Scientist: The binder covers a largely helical surface of a MerR family transcriptional regulator from Campylobacterales, where lysines and an arginine lie among hydrophobic side chains. The binder is a nanobody, numbered sequentially along its chain and not by an antibody scheme.

The target sequence is: MDELFDLQLVSKLRLCIGEVSDITEINQRKLRYWEEKGIITSSTTKCGGNKLFDYVNIKKVTLIKEYLEEGFTLQASVKKAETRLVSTIEVFDKLQKEKV

The starting nanobody is: QVQLVESGGGSVQAGGSLRLSCAASGKTYIIYTMGWFRQAPGKEREGVAALESYDGSTYYADSVKGRFTVSLDNAKNTVYLQMNSLKPEDTALYYCAAGDEGLDNYFDPDEYNYWGQGTQVTVSA

The two are predicted to dock like this:
């Protein structure tokens, strides 16, 4: 399992909001609200300046969805998702800085 | 599903105050926005106030700014509308509404999925 997981490739994945919506099954209106509240963040790439989401943000959406399905509020689900992502964020931050 | 029940309506003289309550039940954790609307006889339903459950952000129609305050009690799943300095033109049937998505227009009734039955507010001159 770990041999099939390529952190370098995953760290370079960028999806637009529509693609995130398709794979997470969270509608775009909810995802846009989450972005506006700072729950998820996007960046600009070569694709004409469209807002794109990296793996950490996409995974955060999936974790928030899981906690929402358990009956937690959005605020509580976000906090739980952030707690689970701390180490992943640190790894991906290191990978991004290695290019510089 | 979410059910909404308004209470606190009544008759008051101009300059008076009333506090409306909207109790939410069911799957209340799906609610993104609570809104207050009103409809006077012969008029369209209009937005009055809204509150976002995530961070407590509030929005008011210009006609009620400084007089009305919306608030949320999370422990009771209840939204309040404190109405001060009431005027005869505030007379209307007041509705509580809830949306389960982020909204583009907090005062557009078509963006809200759940509605209460309404509570009457009457302000005498």
């Amino acid at each position: 399992m770990d041999e099939l997981f390529d952190l370098q490739l995953v760290s370079k994945l960028r999806l637009c909001i529509g693609e995130v919506s398709d794979i997470t099954e969270i509608n775009q209106r909810k995802l846009r609200y989450w972005e506006e509240k700072g729950i998820i963040t996007s960046s600009t790439t070569k694709c004409g300046g469209n807002k794109l989401f990296d793996y950490v943000n996409i995974k955060k959406v999936t974790l928030i969805k899981e906690y929402l399905e358990e009956g937690f509020t959005l605020q509580a689900s976000v906090k739980k998702a952030e707690t689970r992502l701390v180490s992943t964020i640190e790894v991906f931050d290191k990978l991004q800085k290695e290019k510089v | 599903q979410v059910q909404l029940v308004e209470s606190g309506g009544g008759s008051v003289q101009a300059g008076g105050s009333l506090r409306l309550s909207c109790a939410a039940s069911g799957k209340t954790y799906i609610i993104y926005t609570m809104g207050w609307f009103r409809q006077a006889p012969g008029k369209e339903r209009e937005g009055v106030a809204a509150l976002e459950s995530y961070d407590g952000s509030t929005y008011y129609a210009d006609s009620v700014k400084g007089r009305f305050t919306v608030s949320l009690d999370n422990a009771k799943n209840t939204v309040y509308l404190q109405m001060n300095s009431l005027k005869p033109e505030d007379t209307a049937l007041y509705y509580c509404a809830a949306g389960d998505e982020g909204l583009d227009n907090y005062f557009d009734p078509d963006e809200y999925n759940y509605w209460g039955q309404g509570t009457q507010v009457t302000v005498s001159a």

How do they meet?

Colleague: All structures and binding effects here come from prediction, with no laboratory measurement behind them. In CDR1, Tyr29 rests on the target's Gly71 and Thr73, while Tyr32 lies against target Lys30, Tyr33 and Leu74 and hydrogen-bonds to Trp34. In CDR2, Glu52 and Asp55 form salt bridges with target Lys37, beside the binder's Tyr54. CDR3 gathers Glu101, Gly102, Asp104 and Glu111 around target Arg29. Each candidate is compared with the parent, meaning the best design so far.

Scientist: What happens with p.Ser57Pro + p.Glu101Arg?

Colleague: Predicted binding is much weaker, with no reliable pose. The parent's Glu101 hydrogen-bonds to target Asn27 and lies against Arg29 and Lys30, so an arginine there may be repelled. Ser57 only grazes target Lys37, though proline could distort CDR2.

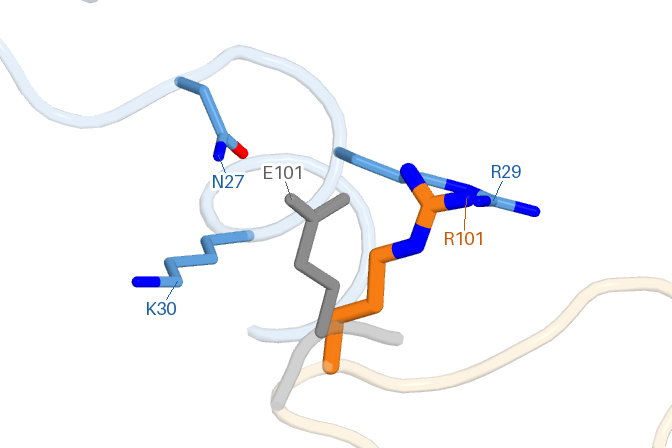
The p.Glu101Arg mutation, overlaid on the parent's pose near target Asn27, Arg29 and Lys30, with the old side chain gray, the new one orange and target residues blue. These views use one predicted model apiece and draw its polar contacts as dashes; the text counts only contacts that most of the models share.

Scientist: And p.Tyr29Ser + p.Tyr32Ile, both in CDR1?

Colleague: The pair is predicted to improve binding and becomes the parent. Ser29 stays against target Thr73 and adds a hydrogen bond to the Gly71 backbone. Ile32 keeps the packing on target Tyr33 and Leu74 but gives up Lys30 and Trp34. Smaller side chains may let the loop settle better, though their separate effects are unknown.

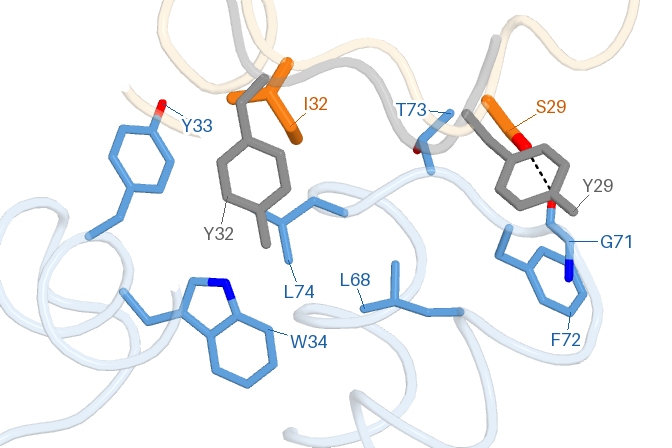
The p.Tyr29Ser + p.Tyr32Ile mutations with target Tyr33, Trp34, Gly71, Thr73 and Leu74.

Scientist: How does p.Ser29Tyr + p.Ser53Asp + p.Gly102Val fare?

Colleague: The modelled interface deteriorates sharply, leaving no trustworthy placement. Tyrosine removes the serine that bonds to target Gly71, and valine restricts a glycine whose backbone bonds to target Arg29. Ser53 has no steady contact to lose. Any of the three could be responsible.

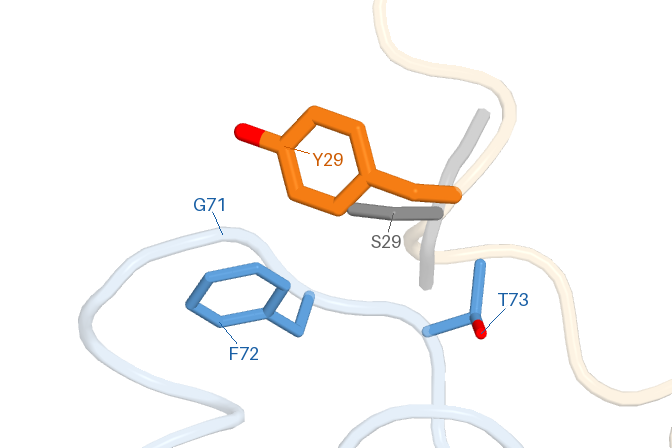
The p.Ser29Tyr mutation beside target Gly71, Phe72 and Thr73.

Scientist: What about p.Ile30Trp + p.Thr33Ser + p.Glu101Tyr?

Colleague: Predicted binding is about the same, so the parent stays. Where Ile30 has no steady contact, Trp30 reaches target Ile26, Lys30, Lys65 and Leu68. Tyr101 keeps the hydrogen bond to target Asn27 but lacks glutamate's salt bridge with Arg29. Ser29 shifts its bond from target Gly71 to Leu68, and binder position 33 stays out of contact. Gains and losses may cancel.

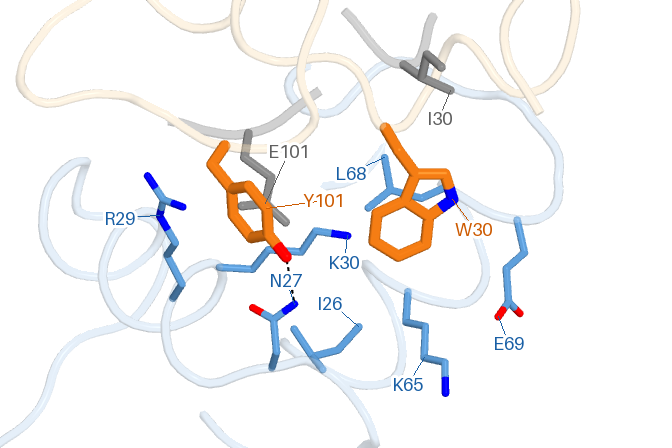
The p.Ile30Trp + p.Glu101Tyr mutations with target Ile26, Asn27, Arg29, Lys30, Lys65 and Leu68.

Scientist: What does p.Ser29Tyr + p.Ile32Thr + p.Thr33Ala do?

Colleague: It is expected to reduce affinity greatly, and no dependable pose emerges. Besides replacing Ser29, it puts a smaller, more polar residue where Ile32 meets target Tyr33 and Leu74. The binder's Thr33 has no steady contact, so any effect there is probably indirect.

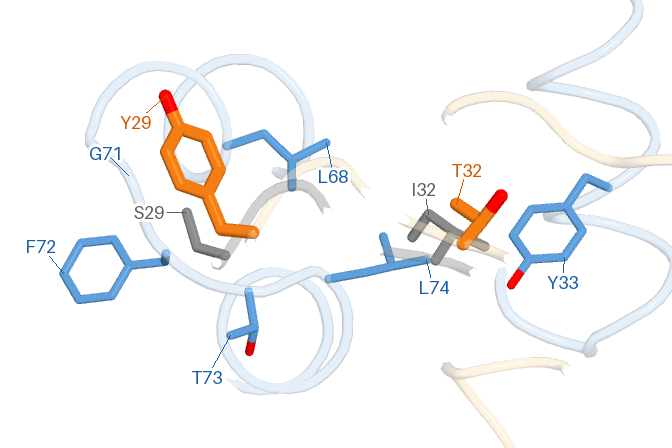
The p.Ser29Tyr + p.Ile32Thr mutations with target Tyr33, Gly71, Thr73 and Leu74.

Scientist: Where does p.Asp55Ser + p.Gly102Pro + p.Tyr106Asp lead?

Colleague: To a candidate expected to be a far weaker binder. Ser55 cannot keep aspartate's salt bridge with target Lys37, and Asp106 loses tyrosine's faint touch on target Tyr33. Pro102 retains the backbone bond to target Arg29 and adds packing on Arg29, Lys30 and Tyr33. However, Glu101 loses its salt bridge and Ile32 leaves target Leu74. The added packing apparently cannot offset those losses.

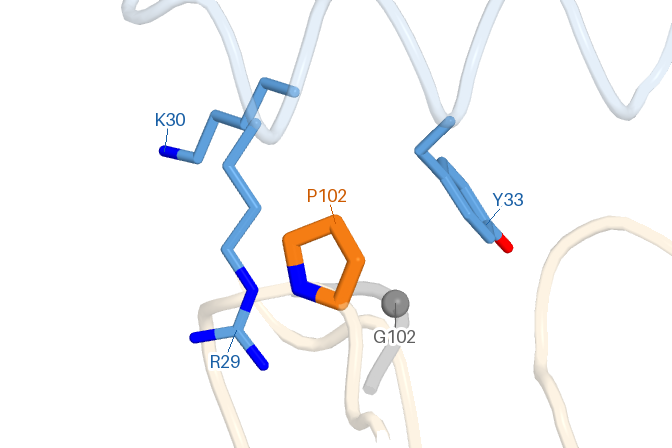
The p.Gly102Pro mutation beside target Arg29, Lys30 and Tyr33.

Scientist: Consider p.Tyr54Gly + p.Ser57Gly + p.Asp104Thr.

Colleague: This is predicted to impair binding severely, and its placement is uncertain. The parent's Tyr54 packs against target Lys37, Ile39, Leu74 and Gln75, with a backbone hydrogen bond to Gln75. Glycine has no side chain to fill that space, and two new glycines may loosen CDR2. Threonine also removes the charge that pairs Asp104 with target Arg29.

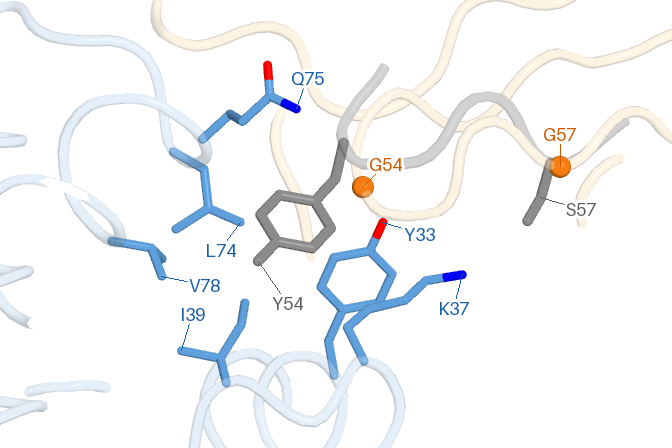
The p.Tyr54Gly + p.Ser57Gly mutations, overlaid on the parent's pose near target Lys37, Ile39, Leu74 and Gln75.

Scientist: And p.Ser29Ala + p.Tyr54Asn?

Colleague: Predicted binding is again far weaker, without a credible pose. Alanine lacks serine's hydroxyl, the likely partner for the target's Gly71 backbone. Asparagine is shorter and more polar than tyrosine, probably a poor match for target Ile39 and Leu74.

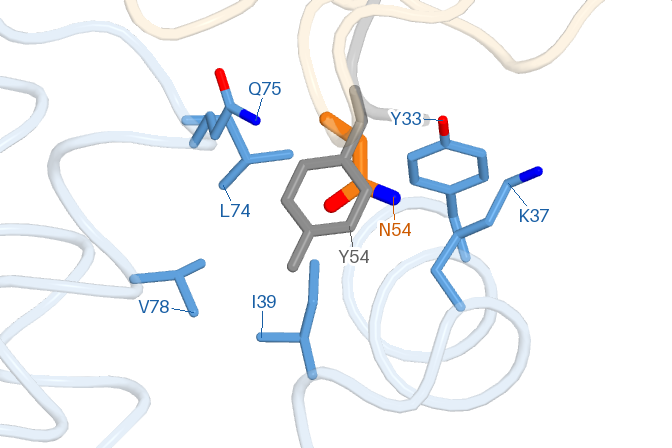
The p.Tyr54Asn mutation facing target Lys37, Ile39, Leu74 and Gln75.

Scientist: What comes of p.Ile32Thr + p.Ser53Asp + p.Asp100Val?

Colleague: The modelled interface deteriorates badly, and the binder has no well-defined position. Threonine may weaken the packing on target Tyr33 and Leu74. Ser53 has no steady contact and Asp100 only brushes target Lys30, so the contacts hardly explain so large a drop.

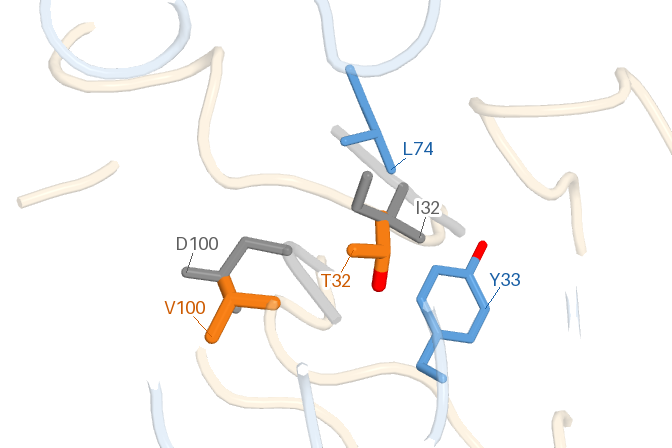
The p.Ile32Thr + p.Asp100Val mutations with target Tyr33 and Leu74.

Scientist: How about p.Tyr54Arg + p.Glu101Asp?

Colleague: These are expected to reduce affinity sharply, and no pose can be trusted. Arginine puts a positive charge where the tyrosine ring lies against target Lys37. Aspartate keeps glutamate's charge but is one carbon shorter, perhaps too short to reach both Asn27 and Arg29 on the target.

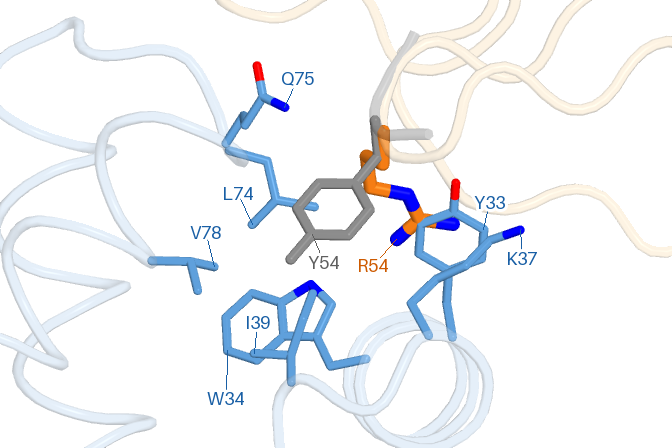
The p.Tyr54Arg mutation, overlaid on the parent's pose near target Lys37, Ile39, Leu74 and Gln75.

Scientist: What is the outlook for p.Ile32Leu + p.Tyr54Leu + p.Tyr106Met?

Colleague: It is expected to be a much weaker binder, with no settled orientation. All three new residues are hydrophobic, but leucine branches differently from Ile32 and lacks the flat ring of Tyr54, both of which touch target Leu74. Tyr106 only skims target Tyr33. Shape may matter as well as hydrophobicity.

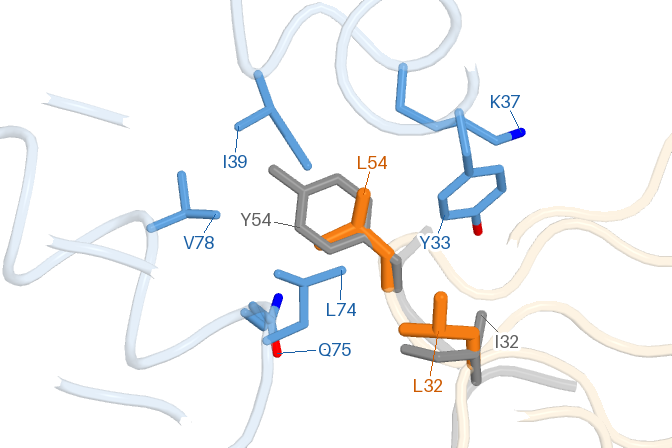
The p.Ile32Leu + p.Tyr54Leu mutations with target Tyr33, Lys37, Ile39, Leu74 and Gln75.

Scientist: And p.Ser29Leu + p.Tyr54Gly + p.Glu101Gln?

Colleague: The combination is predicted to impair binding greatly and gives no reliable complex. Each CDR loses something: the hydroxyl near target Gly71, the ring against target Ile39 and Leu74, and the charge paired with target Arg29. Their shares cannot be separated.

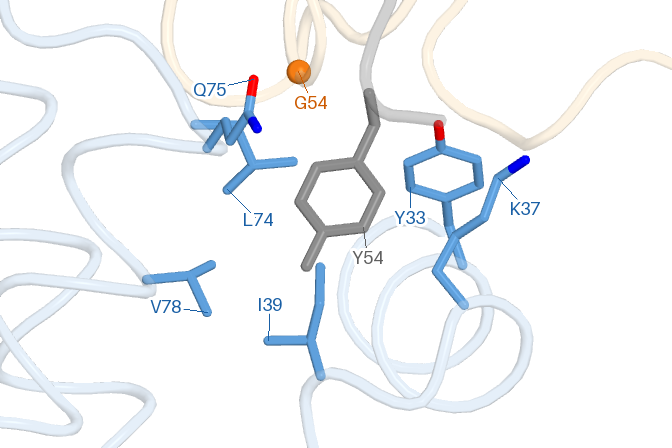
The p.Tyr54Gly mutation facing target Lys37, Ile39, Leu74 and Gln75.

Scientist: What follows from p.Ser29Tyr + p.Ser57Asn + p.Gly102Arg?

Colleague: Predicted binding is far weaker, and the docking is uncertain. Arginine replaces a glycine bonded to target Arg29, inviting crowding and repulsion, while Ser57 has little contact to lose. Ser29 is replaced too, but the starting design accommodates tyrosine there, so that alone need not abolish the pose.

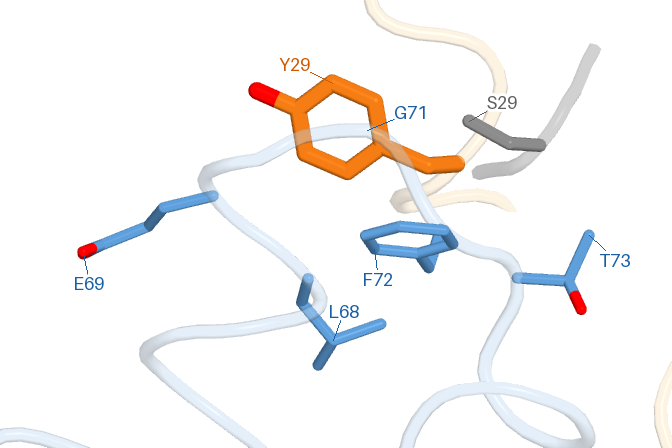
The p.Ser29Tyr mutation near target Leu68, Gly71, Phe72 and Thr73.

Scientist: How does p.Ser57Arg + p.Gly102Phe compare?

Colleague: The modelled interface deteriorates greatly, with no convincing arrangement. Arginine brings positive charge near target Lys37. Phenylalanine adds bulk and limits backbone freedom where Gly102 approaches target Arg29. Either could upset the fit.

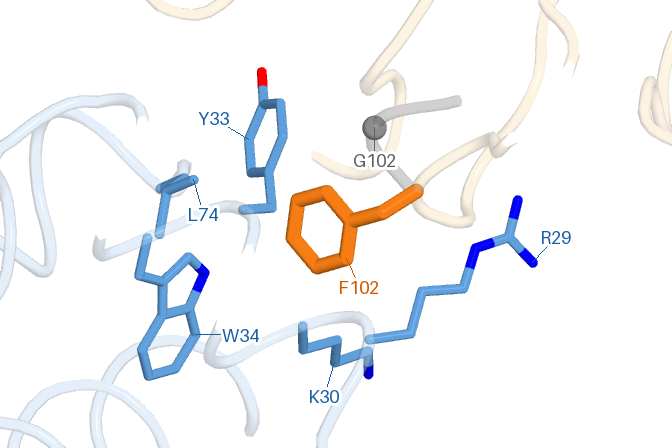
The p.Gly102Phe mutation near target Arg29, Lys30 and Tyr33.

Scientist: What about p.Ile30Trp + p.Ile32Asp + p.Ser53Thr?

Colleague: Predicted binding is stronger, and this becomes the parent. Trp30 again packs on target Ile26, Lys30, Lys65 and Leu68, now with a backbone hydrogen bond to Lys30. Asp32 gives up target Leu74, keeps Tyr33 and forms a salt bridge with Lys30, which also bonds to the backbone of the binder's Asp100. Ser29 switches its bond to target Leu68, and Thr53 has no steady contact. Since the earlier Trp30 candidate shows no net gain, the combination around that lysine may be what helps.

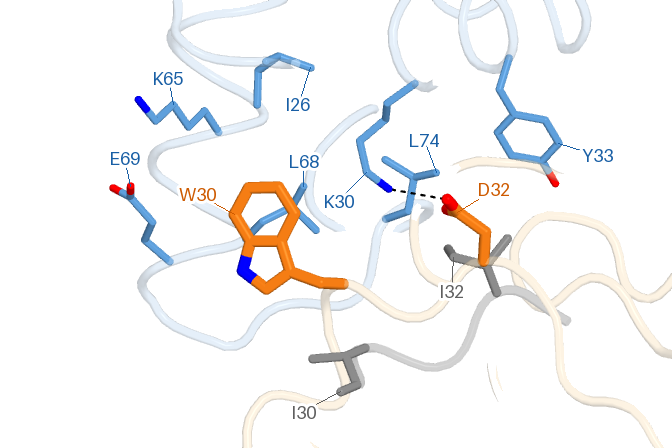
The p.Ile30Trp + p.Ile32Asp mutations with target Ile26, Lys30, Tyr33, Lys65, Leu68 and Leu74.

Scientist: And p.Thr28Ile + p.Glu101Tyr?

Colleague: The pair is expected to enhance affinity and is carried forward. In this parent Glu101 only grazes the target, whereas Tyr101 hydrogen-bonds to Asn27 and packs on Asn27, Arg29 and Lys30. Unlike in the earlier Tyr101 candidate, there is no salt bridge to give up, which may explain the difference. Gly102 loses its bond to target Arg29, but Asp104 no longer sits near the like charge of target Glu36. Position 28 makes no steady contact either way, though an indirect effect is possible.

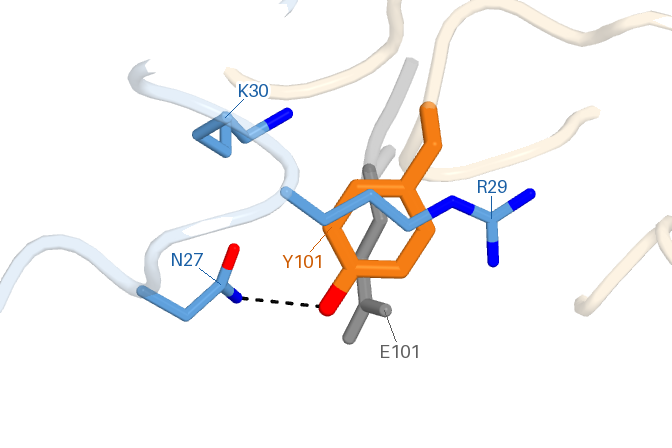
The p.Glu101Tyr mutation beside target Asn27, Arg29 and Lys30.

Scientist: What does p.Ser57Gly + p.Tyr101Trp + p.Gly102Ser give?

Colleague: A candidate expected to be a weaker binder. Trp101 packs only on target Arg29, losing Asn27 and Lys30, perhaps because its larger ring lacks tyrosine's hydroxyl. Ser102 gains a backbone bond to target Arg29 and packing on Tyr33, apparently too little to compensate. Gly57 loses serine's slight contact with target Lys37.

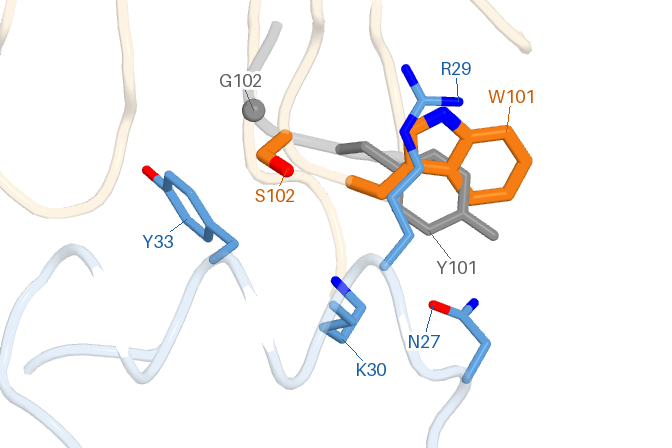
The p.Tyr101Trp + p.Gly102Ser mutations with target Asn27, Arg29, Lys30 and Tyr33.

Scientist: And p.Glu52Leu + p.Ser57Trp?

Colleague: They are predicted to impair binding. Leucine can make neither Glu52's hydrogen bond to target Tyr33 nor its salt bridge with Lys37, and Trp57 finds no steady partner. Tyr101 moves its hydrogen bond from target Asn27 to Arg29, and Asp104 gains a salt bridge with that arginine, seemingly without repaying the loss.

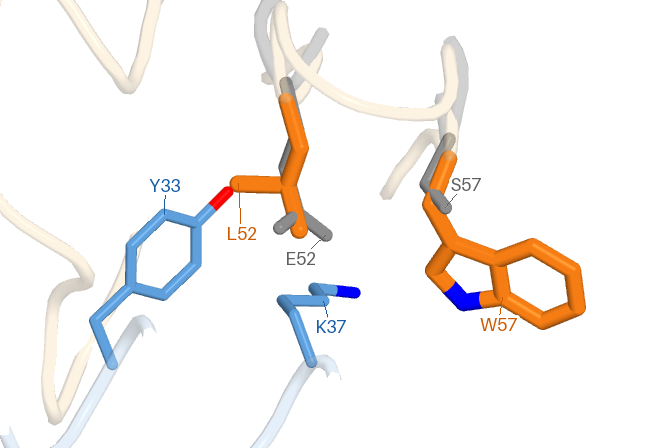
The p.Glu52Leu + p.Ser57Trp mutations with target Tyr33 and Lys37.

Scientist: Which design comes out best overall?

Colleague: The one carrying p.Thr28Ile + p.Tyr29Ser + p.Ile30Trp + p.Tyr32Asp + p.Ser53Thr + p.Glu101Tyr relative to the start. Its predicted binding is much stronger, and its interface is modelled with confidence.

Its sequence is: QVQLVESGGGSVQAGGSLRLSCAASGKISWIDTMGWFRQAPGKEREGVAALETYDGSTYYADSVKGRFTVSLDNAKNTVYLQMNSLKPEDTALYYCAAGDYGLDNYFDPDEYNYWGQGTQVTVSA

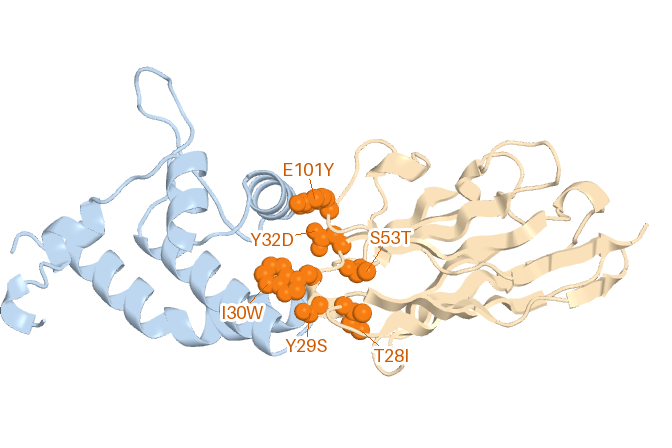
The whole final complex, with the target pale blue, the binder pale orange and side chains that differ from the start as orange spheres.

Scientist: So what does this target want from a binder?

Colleague: The predictions favor acidic side chains facing its positive charges: Asp32 at target Lys30, Glu52 and Asp55 at target Lys37, and Glu111 at target Arg29. They also favor three aromatic residues. Trp30 covers target Ile26, Lys30, Lys65 and Leu68, Tyr54 lies against target Lys37, Ile39, Leu74 and Gln75, and Tyr101 spans target Asn27, Arg29 and Lys30. A small hydrogen-bonding residue, Ser29, suits the target backbone around Leu68 and Gly71.

Because mutations always come in groups, the cautions are inferences. The predictions argue against replacing the binder's Tyr54 or Gly102, removing the charge at Glu52 or Asp55, and adding arginines opposite this already basic surface.